# Mutating a nanobody against FliT

The target is FliT, a flagellar protein from Aeromonadaceae, and the sequence used may cover just one domain. The site is a helical surface, approached by a 125-residue nanobody through its three loops, CDR1, CDR2 and CDR3.

Target sequence: MTPLDELSELDTRLLAALQQPDSLEPGWLDQQLARRAALLARVIEQAQVSAEQASELVARSRRVKEAAEQTRQWFADRLARMQKGRRSVKAYQNIKRNQE

Starting nanobody: QVQLQESGGGLVQAGGSLRLSCAASGHTYSIFNMGWFRQAPGKEREFVGAINLGPGSTSYADSVKDRFTISRDNAKNTVYLEMNNLKPEDTAVYYCAASKLLYAALSAPEDYDYWGQGTQVTVSS

Predicted starting complex, target first:
Amino acid sequence: MTPLDELSELDTRLLAALQQPDSLEPGWLDQQLARRAALLARVIEQAQVSAEQASELVARSRRVKEAAEQTRQWFADRLARMQKGRRSVKAYQNIKRNQE
Amino acid sequence: QVQLQESGGGLVQAGGSLRLSCAASGHTYSIFNMGWFRQAPGKEREFVGAINLGPGSTSYADSVKDRFTISRDNAKNTVYLEMNNLKPEDTAVYYCAASKLLYAALSAPEDYDYWGQGTQVTVSS
């Protein structure tokens, strides 16, 4: 399996898991992003990516970045609820959407 | 930034089937959920069902559960609504919607950022 194939499989699993945040530990996300960075470095080192593959990879990387940002905000909001008050996942999502 | 185009609407006899399509274009990397809504004359826009674009989990309004199925084709950025055993009460304009929100089970219109123009479905008796 090529590094590009491994990266695509990792991104598929990562994006699916991020849509179910209740089952995730905060350290898990950082671990997956570190693994992703290592795979991406191998892909770049091989320099055997077509223009179409590069375009798809750029688009998928933006998607991963956006999902990770929303997930980190979800964890931050959950921590704040536990310490100082309550906010629902829906309220957090609405705040994030309105800021864009 | 994201455009949605519904297709596949039309006239169908009661008991029949129809498949709607919704093609997404533009900044599709920014949407994580898509849904279907419908609006009959004189009524409020009603949730039909939704799919999250990661795991593919689906949810449906009780009135269409077991008759309607949502699926996707990620290669084409297209989501489908397969409607079976149609009833005259299903007559409505059907709208596709997309959300920047990551999390599933978005049944309120306010959770959706982008909307299509709608496609008419008419179910005759």
């Amino acid at each position: 399996m090529t590094p590009l194939d491994e990266l695509s499989e990792l991104d598929t699993r990562l994006l699916a898991a991020l849509q179910q945040p209740d089952s995730l530990e905060p350290g898990w996300l950082d671990q997956q992003l570190a693994r992703r960075a290592a795979l991406l470095a191998r892909v770049i080192e091989q320099a055997q990516v077509s223009a179409e593959q590069a375009s798809e990879l750029v688009a998928r990387s933006r998607r991963v970045k956006e999902a990770a940002e929303q997930t980190r905000q979800w964890f931050a909001d959950r921590l704040a609820r536990m310490q100082k008050g309550r906010r629902s996942v829906k309220a957090y999502q609405n705040i994030k959407r309105n800021q864009e | 930034q994201v455009q949605l185009q519904e297709s596949g609407g039309g006239l169908v006899q009661a008991g029949g089937s129809l498949r709607l399509s919704c093609a997404a274009s533009g900044h599709t990397y920014s949407i994580f959920n898509m849904g279907w809504f419908r609006q009959a004359p004189g009524k409020e826009r009603e949730f039909v069902g939704a799919i999250n674009l990661g795991p593919g989990s689906t949810s449906y309004a009780d009135s269409v559960k077991d008759r309607f199925t949502i699926s996707r084709d990620n290669a084409k950025n297209t989501v489908y609504l397969e409607m079976n055993n149609l009833k005259p009460e299903d007559t409505a304009v059907y709208y596709c919607a997309a959300s920047k929100l990551l999390y599933a089970a978005l049944s309120a219109p306010e959770d959706y950022d982008y909307w299509g123009q709608g496609t008419q479905v008419t179910v005759s008796s």

Numbering runs sequentially along each chain and follows no antibody scheme. All structures and outcomes here are computed, with nothing measured in a laboratory.

In the starting model, the binder's CDR1 lies against target R62, R63, E66 and A67, and CDR2 meets target A16 and Q19. CDR3 spans target L18, Q19, A67, Q70 and W74 and also reaches K90, Q93 and R97. Each variant is made from, and compared with, the best design so far, called the incumbent. Mutations always refer to the binder.

## L101I

L101I likely makes the nanobody a looser binder than the starting design. In CDR3, L101 rests against target Q93 and R97. Isoleucine is equally hydrophobic but branches nearer the backbone, which may suit the loop less well. The variant cannot be placed reliably, so its contacts are unknown.

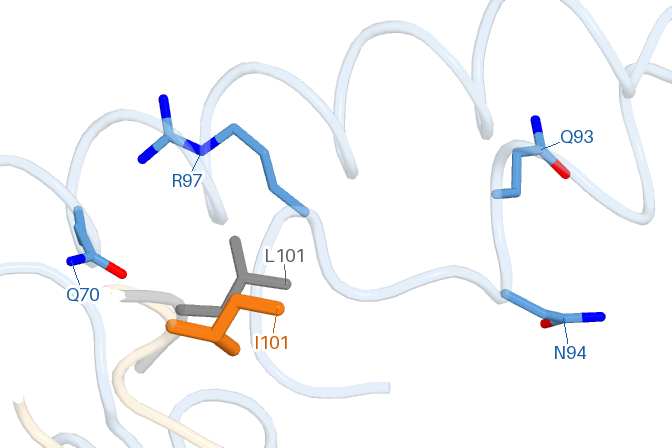
L101I near target Q70, Q93 and R97, with the old side chain gray, the new one orange and target residues blue. Only one of the repeated predictions is pictured each time, with dashes for its possible hydrogen bonds; only those that persist from model to model count as bonds in the text.

## G54R/L102D

According to the prediction, G54R/L102D makes the binder much worse at holding the target. G54 in CDR2 forms a backbone hydrogen bond with target Q19, while L102 in CDR3 lies against target L18, Q19, A67 and Q70. Charging these closely fitted positions may be costly, but no dependable pose emerges, and neither mutation can be singled out.

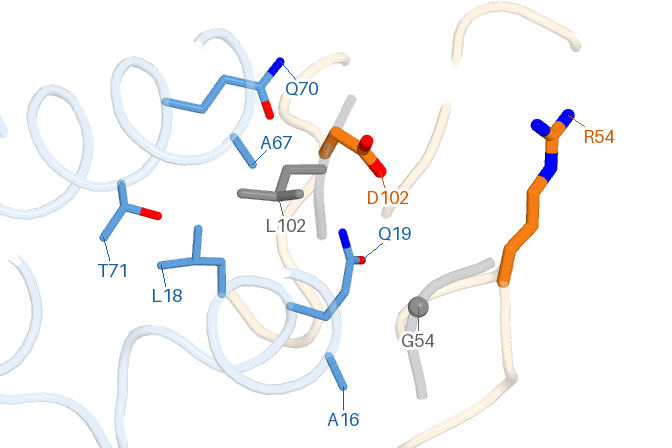
G54R/L102D with target A16, L18, Q19, A67 and Q70.

## I31V/Y103K

I31V/Y103K is predicted to weaken binding. I31 in CDR1 hydrogen-bonds to target R63 through its backbone, which valine could also do. Y103 in CDR3 leans on target W74, and lysine has no ring to offer there. That makes Y103K the more plausible cause, although the mutations come together and the variant's position is uncertain.

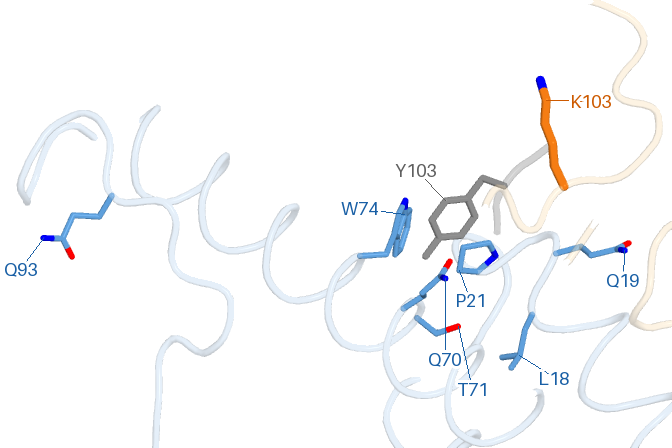
Y103K with target L18, Q19, P21 and W74.

## Y103G/D113A

With Y103G/D113A, the binder is expected to bind much less strongly. Glycine removes the ring that meets target W74, and alanine removes the CDR3 carboxylate that forms a salt bridge with target R97. Either loss could matter, and the model finds no convincing placement.

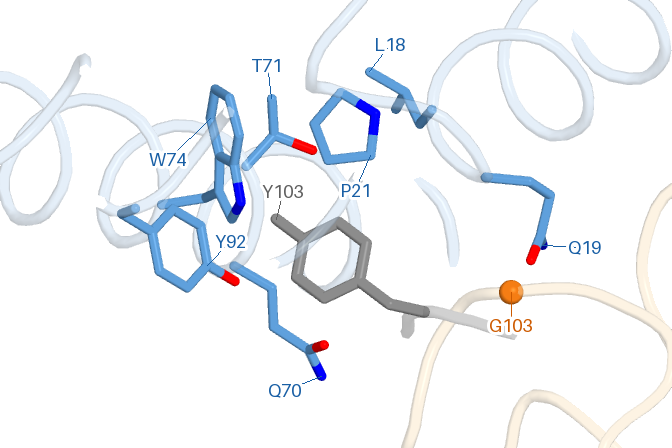
Y103G with target P21, T71 and W74.

## G54I

G54I likely makes the nanobody a much tighter binder. Position 54 keeps its backbone hydrogen bond to target Q19 and now has a side chain that packs against target L15 and A16, plausibly covering nonpolar surface that glycine leaves open.

CDR3 adjusts too. Binder L102 lets go of target L18 and Q19, while binder Y103 gains hydrogen bonds to the target's L18 backbone and to T71, which it also rests against. This variant becomes the incumbent.

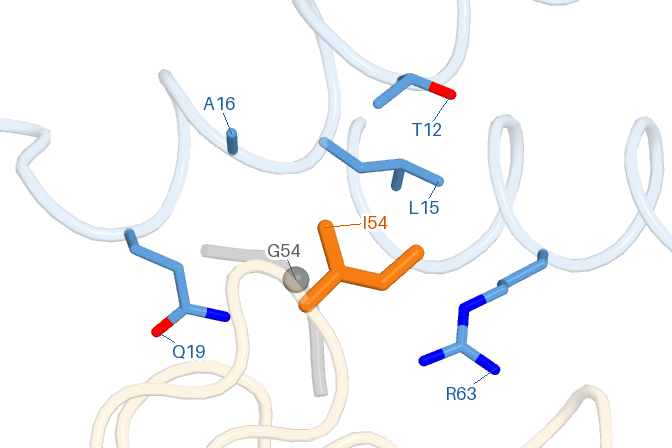
G54I with target L15, A16 and Q19.

## L102Y/Y103P

The prediction has L102Y/Y103P holding the target far less well. In the incumbent, L102 fits against target A67 and Q70, and Y103 contacts target P21, T71 and W74. Tyrosine may crowd the first spot, while proline gives up both the ring and the hydroxyl at the second. Without a trustworthy pose, these remain inferences.

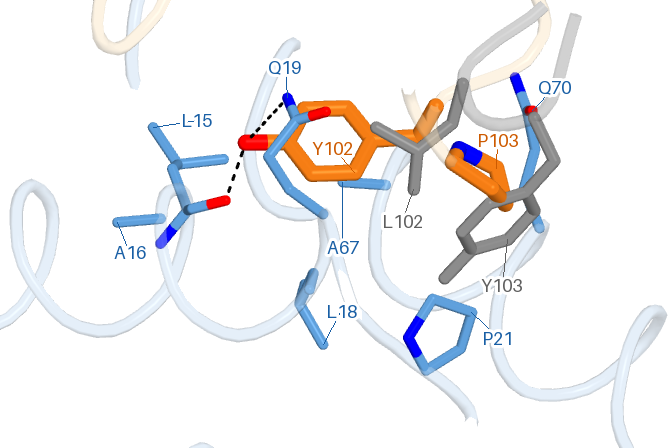
L102Y/Y103P with target L18, P21, A67 and Q70.

## A104P

A104P greatly weakens predicted binding. A104 in CDR3 has no stable contact with the target, and the variant has no reliable pose, so contacts do not explain the drop. Proline restricts the backbone and might, in this design, disturb the neighboring Y103.

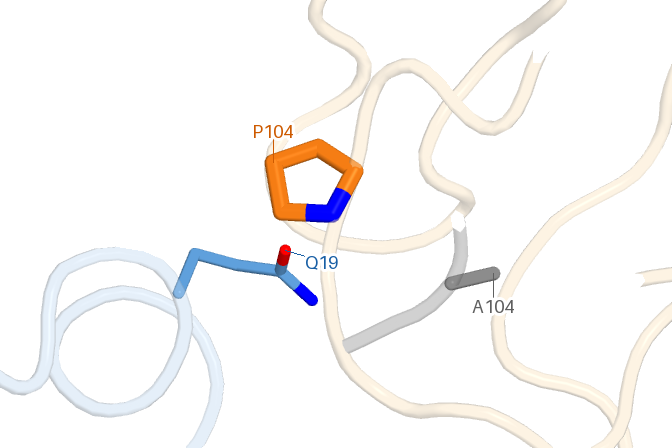
A104P near target Q19, with the variant laid onto the earlier design's pose.

## N52H/L101T

If the incumbent carries N52H/L101T, it is expected to bind less strongly. In CDR2, histidine keeps N52's packing against target Q19 and adds a hydrogen bond to it. Position 101, which by now only grazes target Q70, does the same as threonine. The contacts leave the decline unexplained, and show that an extra hydrogen bond guarantees nothing.

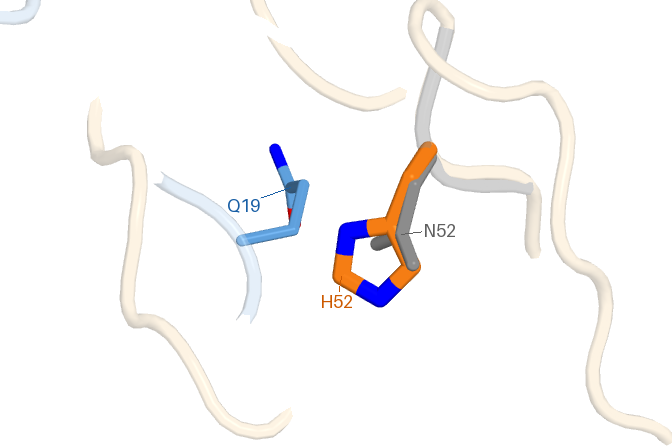
N52H with target Q19.

## N52T/Y103W

N52T/Y103W likely gives a far looser binder. Threonine changes the shape of the side chain touching target Q19. Tryptophan keeps position 103 aromatic, but is bulkier and lacks the hydroxyl available for bonding to target L18 and T71. Aromatic character alone may be insufficient, though the pose is uncertain and N52T could share the responsibility.

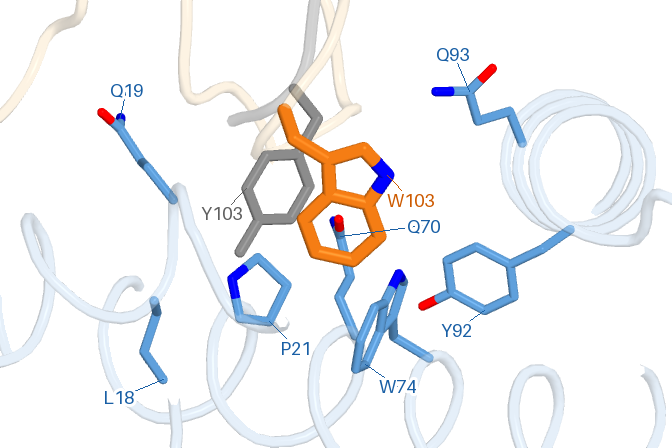
Y103W with target L18, P21 and W74.

## P55I/D113A

According to the prediction, P55I/D113A makes the binder better at holding the target. Isoleucine at 55 in CDR2 meets target A16 and Q19, as proline does. D113 has no lasting target contact in the incumbent, so alanine breaks no salt bridge here.

Nearby, binder N52 trades packing on target Q19 for a hydrogen bond. Binder I54 now packs against Q19, giving up its backbone bond to that residue and its contact with target A16. Binder Y29 gains a backbone hydrogen bond to target R63. A resettled CDR2 may underlie the gain, but this variant cannot separate the mutations. Both enter the incumbent.

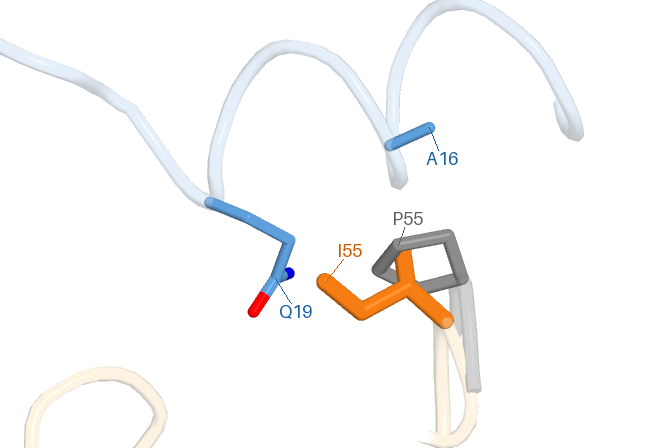
P55I with target A16 and Q19.

## I54V/A104P

I54V/A104P is predicted to strengthen binding. The smaller valine keeps isoleucine's contacts with target L15 and Q19, and position 104 stays clear of the target, so the contacts offer no explanation. A104P alone was very unfavorable in an earlier design, which suggests that its effect depends on the surrounding sequence. Both mutations are carried forward.

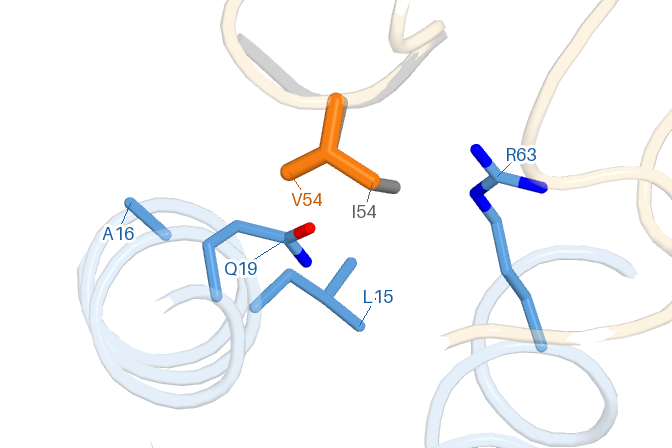
I54V with target L15, A16 and Q19.

## Y29E/L101Y

Given Y29E/L101Y, the binder is expected to bind much less strongly. Y29 in CDR1 lies against target A59 and R62. Glutamate might seem suited to the target's arginines, but it sacrifices that broad ring surface. Tyrosine at 101 adds bulk where leucine only skims target Q70. No credible pose shows which matters more.

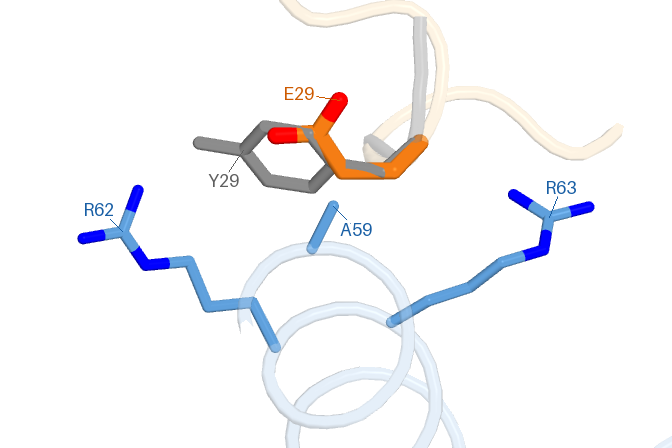
Y29E near target A59, R62 and R63, with the variant laid onto the earlier design's pose.

## Y103R

Y103R likely makes the binder looser than the incumbent. Arginine merely brushes target Q19, losing tyrosine's packing with target P21, T71 and W74 and its hydrogen bonds to L18 and T71. Binder L102 picks up target Q19, evidently too little to compensate. This single mutation suggests that a long, polar side chain cannot replace the tyrosine.

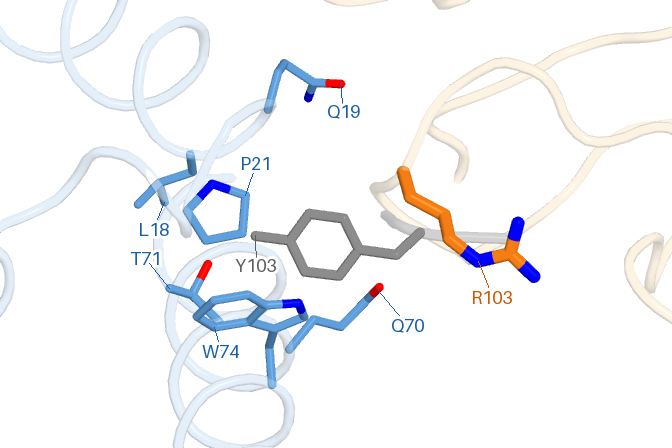
Y103R with target L18, Q19, P21, T71 and W74.

## Y103G/A108V

In the prediction, Y103G/A108V leaves the binder far worse at holding the target. Glycine offers just a backbone hydrogen bond to target Q19 in place of tyrosine's network, and CDR3 position 108 stays off the target either way. Binder N52 and V54 gain packing on target Q19 and A16 respectively, while binder Y29 loses target A59. The missing tyrosine is the likelier cause, though A108V is not tested alone.

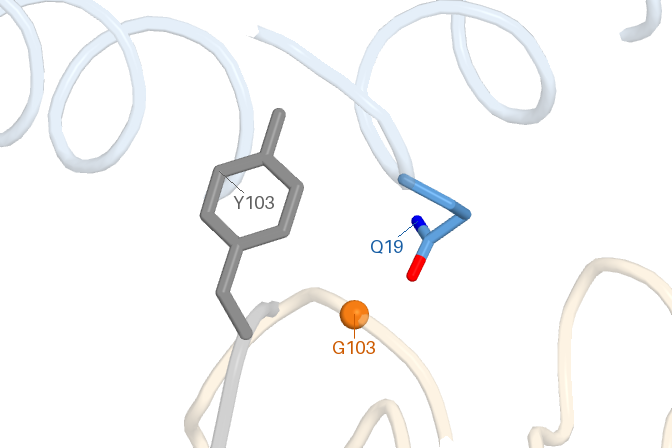
Y103G with target Q19, the old binder laid onto the new pose.

## Y29W

Y29W leaves predicted binding about unchanged. Tryptophan preserves the contacts with target A59 and R62 and the backbone hydrogen bond to R63, and adds packing against R63. Either aromatic ring appears to serve, with no clear reward for extra size. The incumbent keeps Y29.

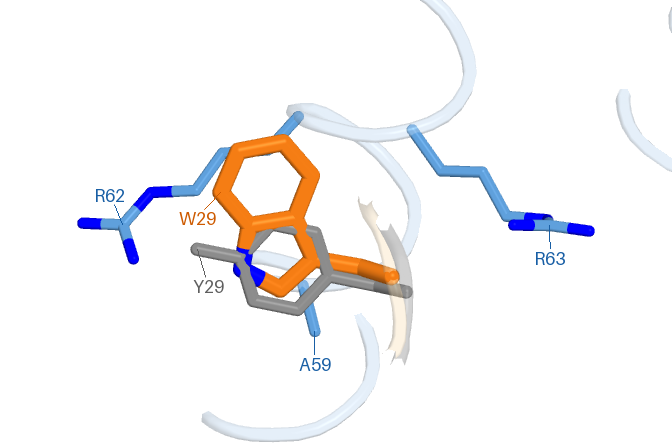
Y29W with target A59, R62 and R63.

## N52D/Y103S

A binder carrying N52D/Y103S is expected to bind far less strongly. It adopts a different pose, in which D52 forms a salt bridge with target R13 and S103 hydrogen-bonds to the same arginine. Binder N52's bond to target Q19 is gone, as are Y103's contacts. The new polar pairings seem a poor substitute for the earlier fit.

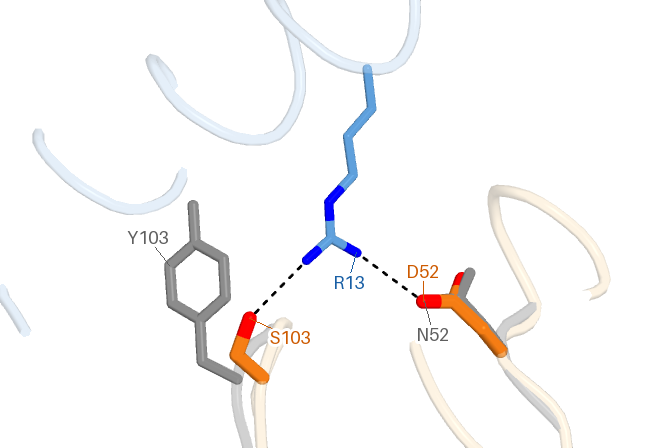
N52D/Y103S with target R13, the old binder laid onto the new pose.

## Y103P

Y103P likely produces a much looser binder. Proline makes only glancing contact with target Q19 and replaces none of tyrosine's interactions. Binder L102 also shifts its packing from target Q70 to Q19. Proline probably both empties the tyrosine's niche and reshapes the loop.

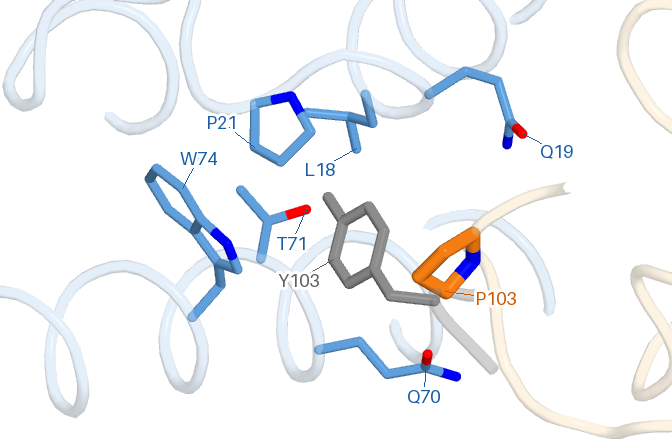
Y103P with target L18, Q19, P21, T71 and W74.

## A105D

According to the prediction, A105D makes the binder no better or worse at holding the target. Neither residue keeps up a target contact from this CDR3 position, so the added charge presumably faces solvent. The incumbent retains A105.

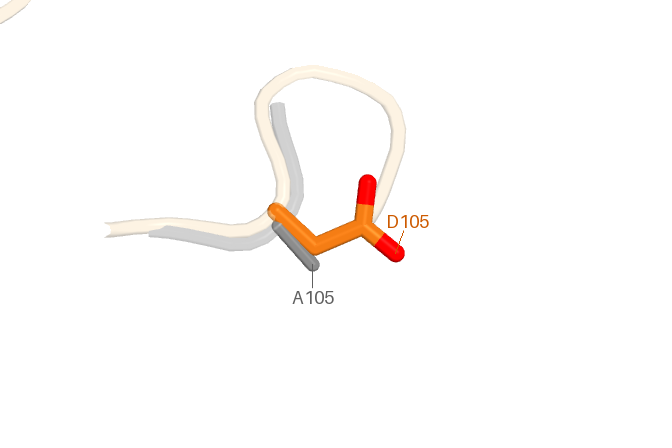
A105D, with no target residue close enough to be drawn.

## I55P

I55P is predicted to weaken binding. The restored proline still meets target A16 and Q19, but binder V54 moves from target Q19 to A16, and binder N52 gains packing on Q19. This largely reverses the CDR2 rearrangement seen with P55I/D113A. With position 55 isolated, the comparison favors isoleucine, perhaps for how it seats its neighbors, and I55 stays.

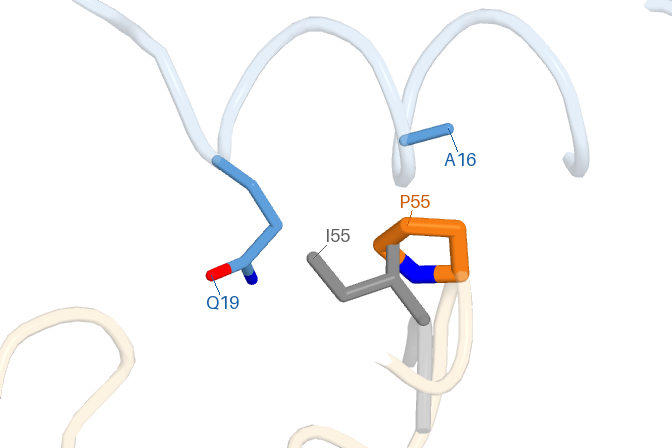
I55P with target A16 and Q19.

## The resulting design

The best design is the incumbent established by I54V/A104P. It differs from the start by G54V/P55I/A104P/D113A, has a confidently modeled interface and is predicted to bind much more strongly.

Final sequence: QVQLQESGGGLVQAGGSLRLSCAASGHTYSIFNMGWFRQAPGKEREFVGAINLVIGSTSYADSVKDRFTISRDNAKNTVYLEMNNLKPEDTAVYYCAASKLLYPALSAPEDYAYWGQGTQVTVSS

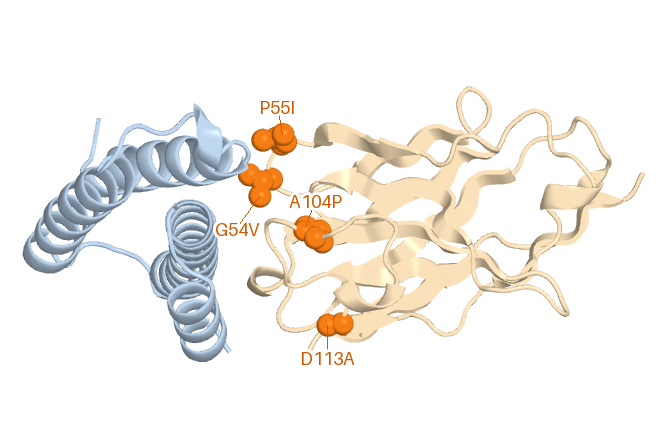
The whole final complex, with the target pale blue, the binder pale orange and side chains that differ from the start as orange spheres.

## What FliT wants from a binder

The predictions favor tyrosine at binder position 103, with its ring against target P21, T71 and W74 and hydrogen bonds to T71 and the L18 backbone. Every variant that replaces it fares worse. Beside it, binder L102 covers target A67 and Q70, and the backbones of binder K100 and L102 bond to Q70.

In CDR2, the predictions favor branched hydrophobic side chains at 54 and 55, covering target L15, A16 and Q19, with binder N52 hydrogen-bonding to Q19. In CDR1, tyrosine or tryptophan at 29 suits target A59 and R62. Binder I31 bonds through its backbone to target R63, and binder F32, never varied, rests on target R63, E66 and A67.

The results argue against putting charges at these contact positions, although most such mutations come in pairs, whereas aspartate is tolerated off the interface at 105. Proline is best avoided at 55 and 103, and at 104 its predicted effect appears to depend on the rest of the binder.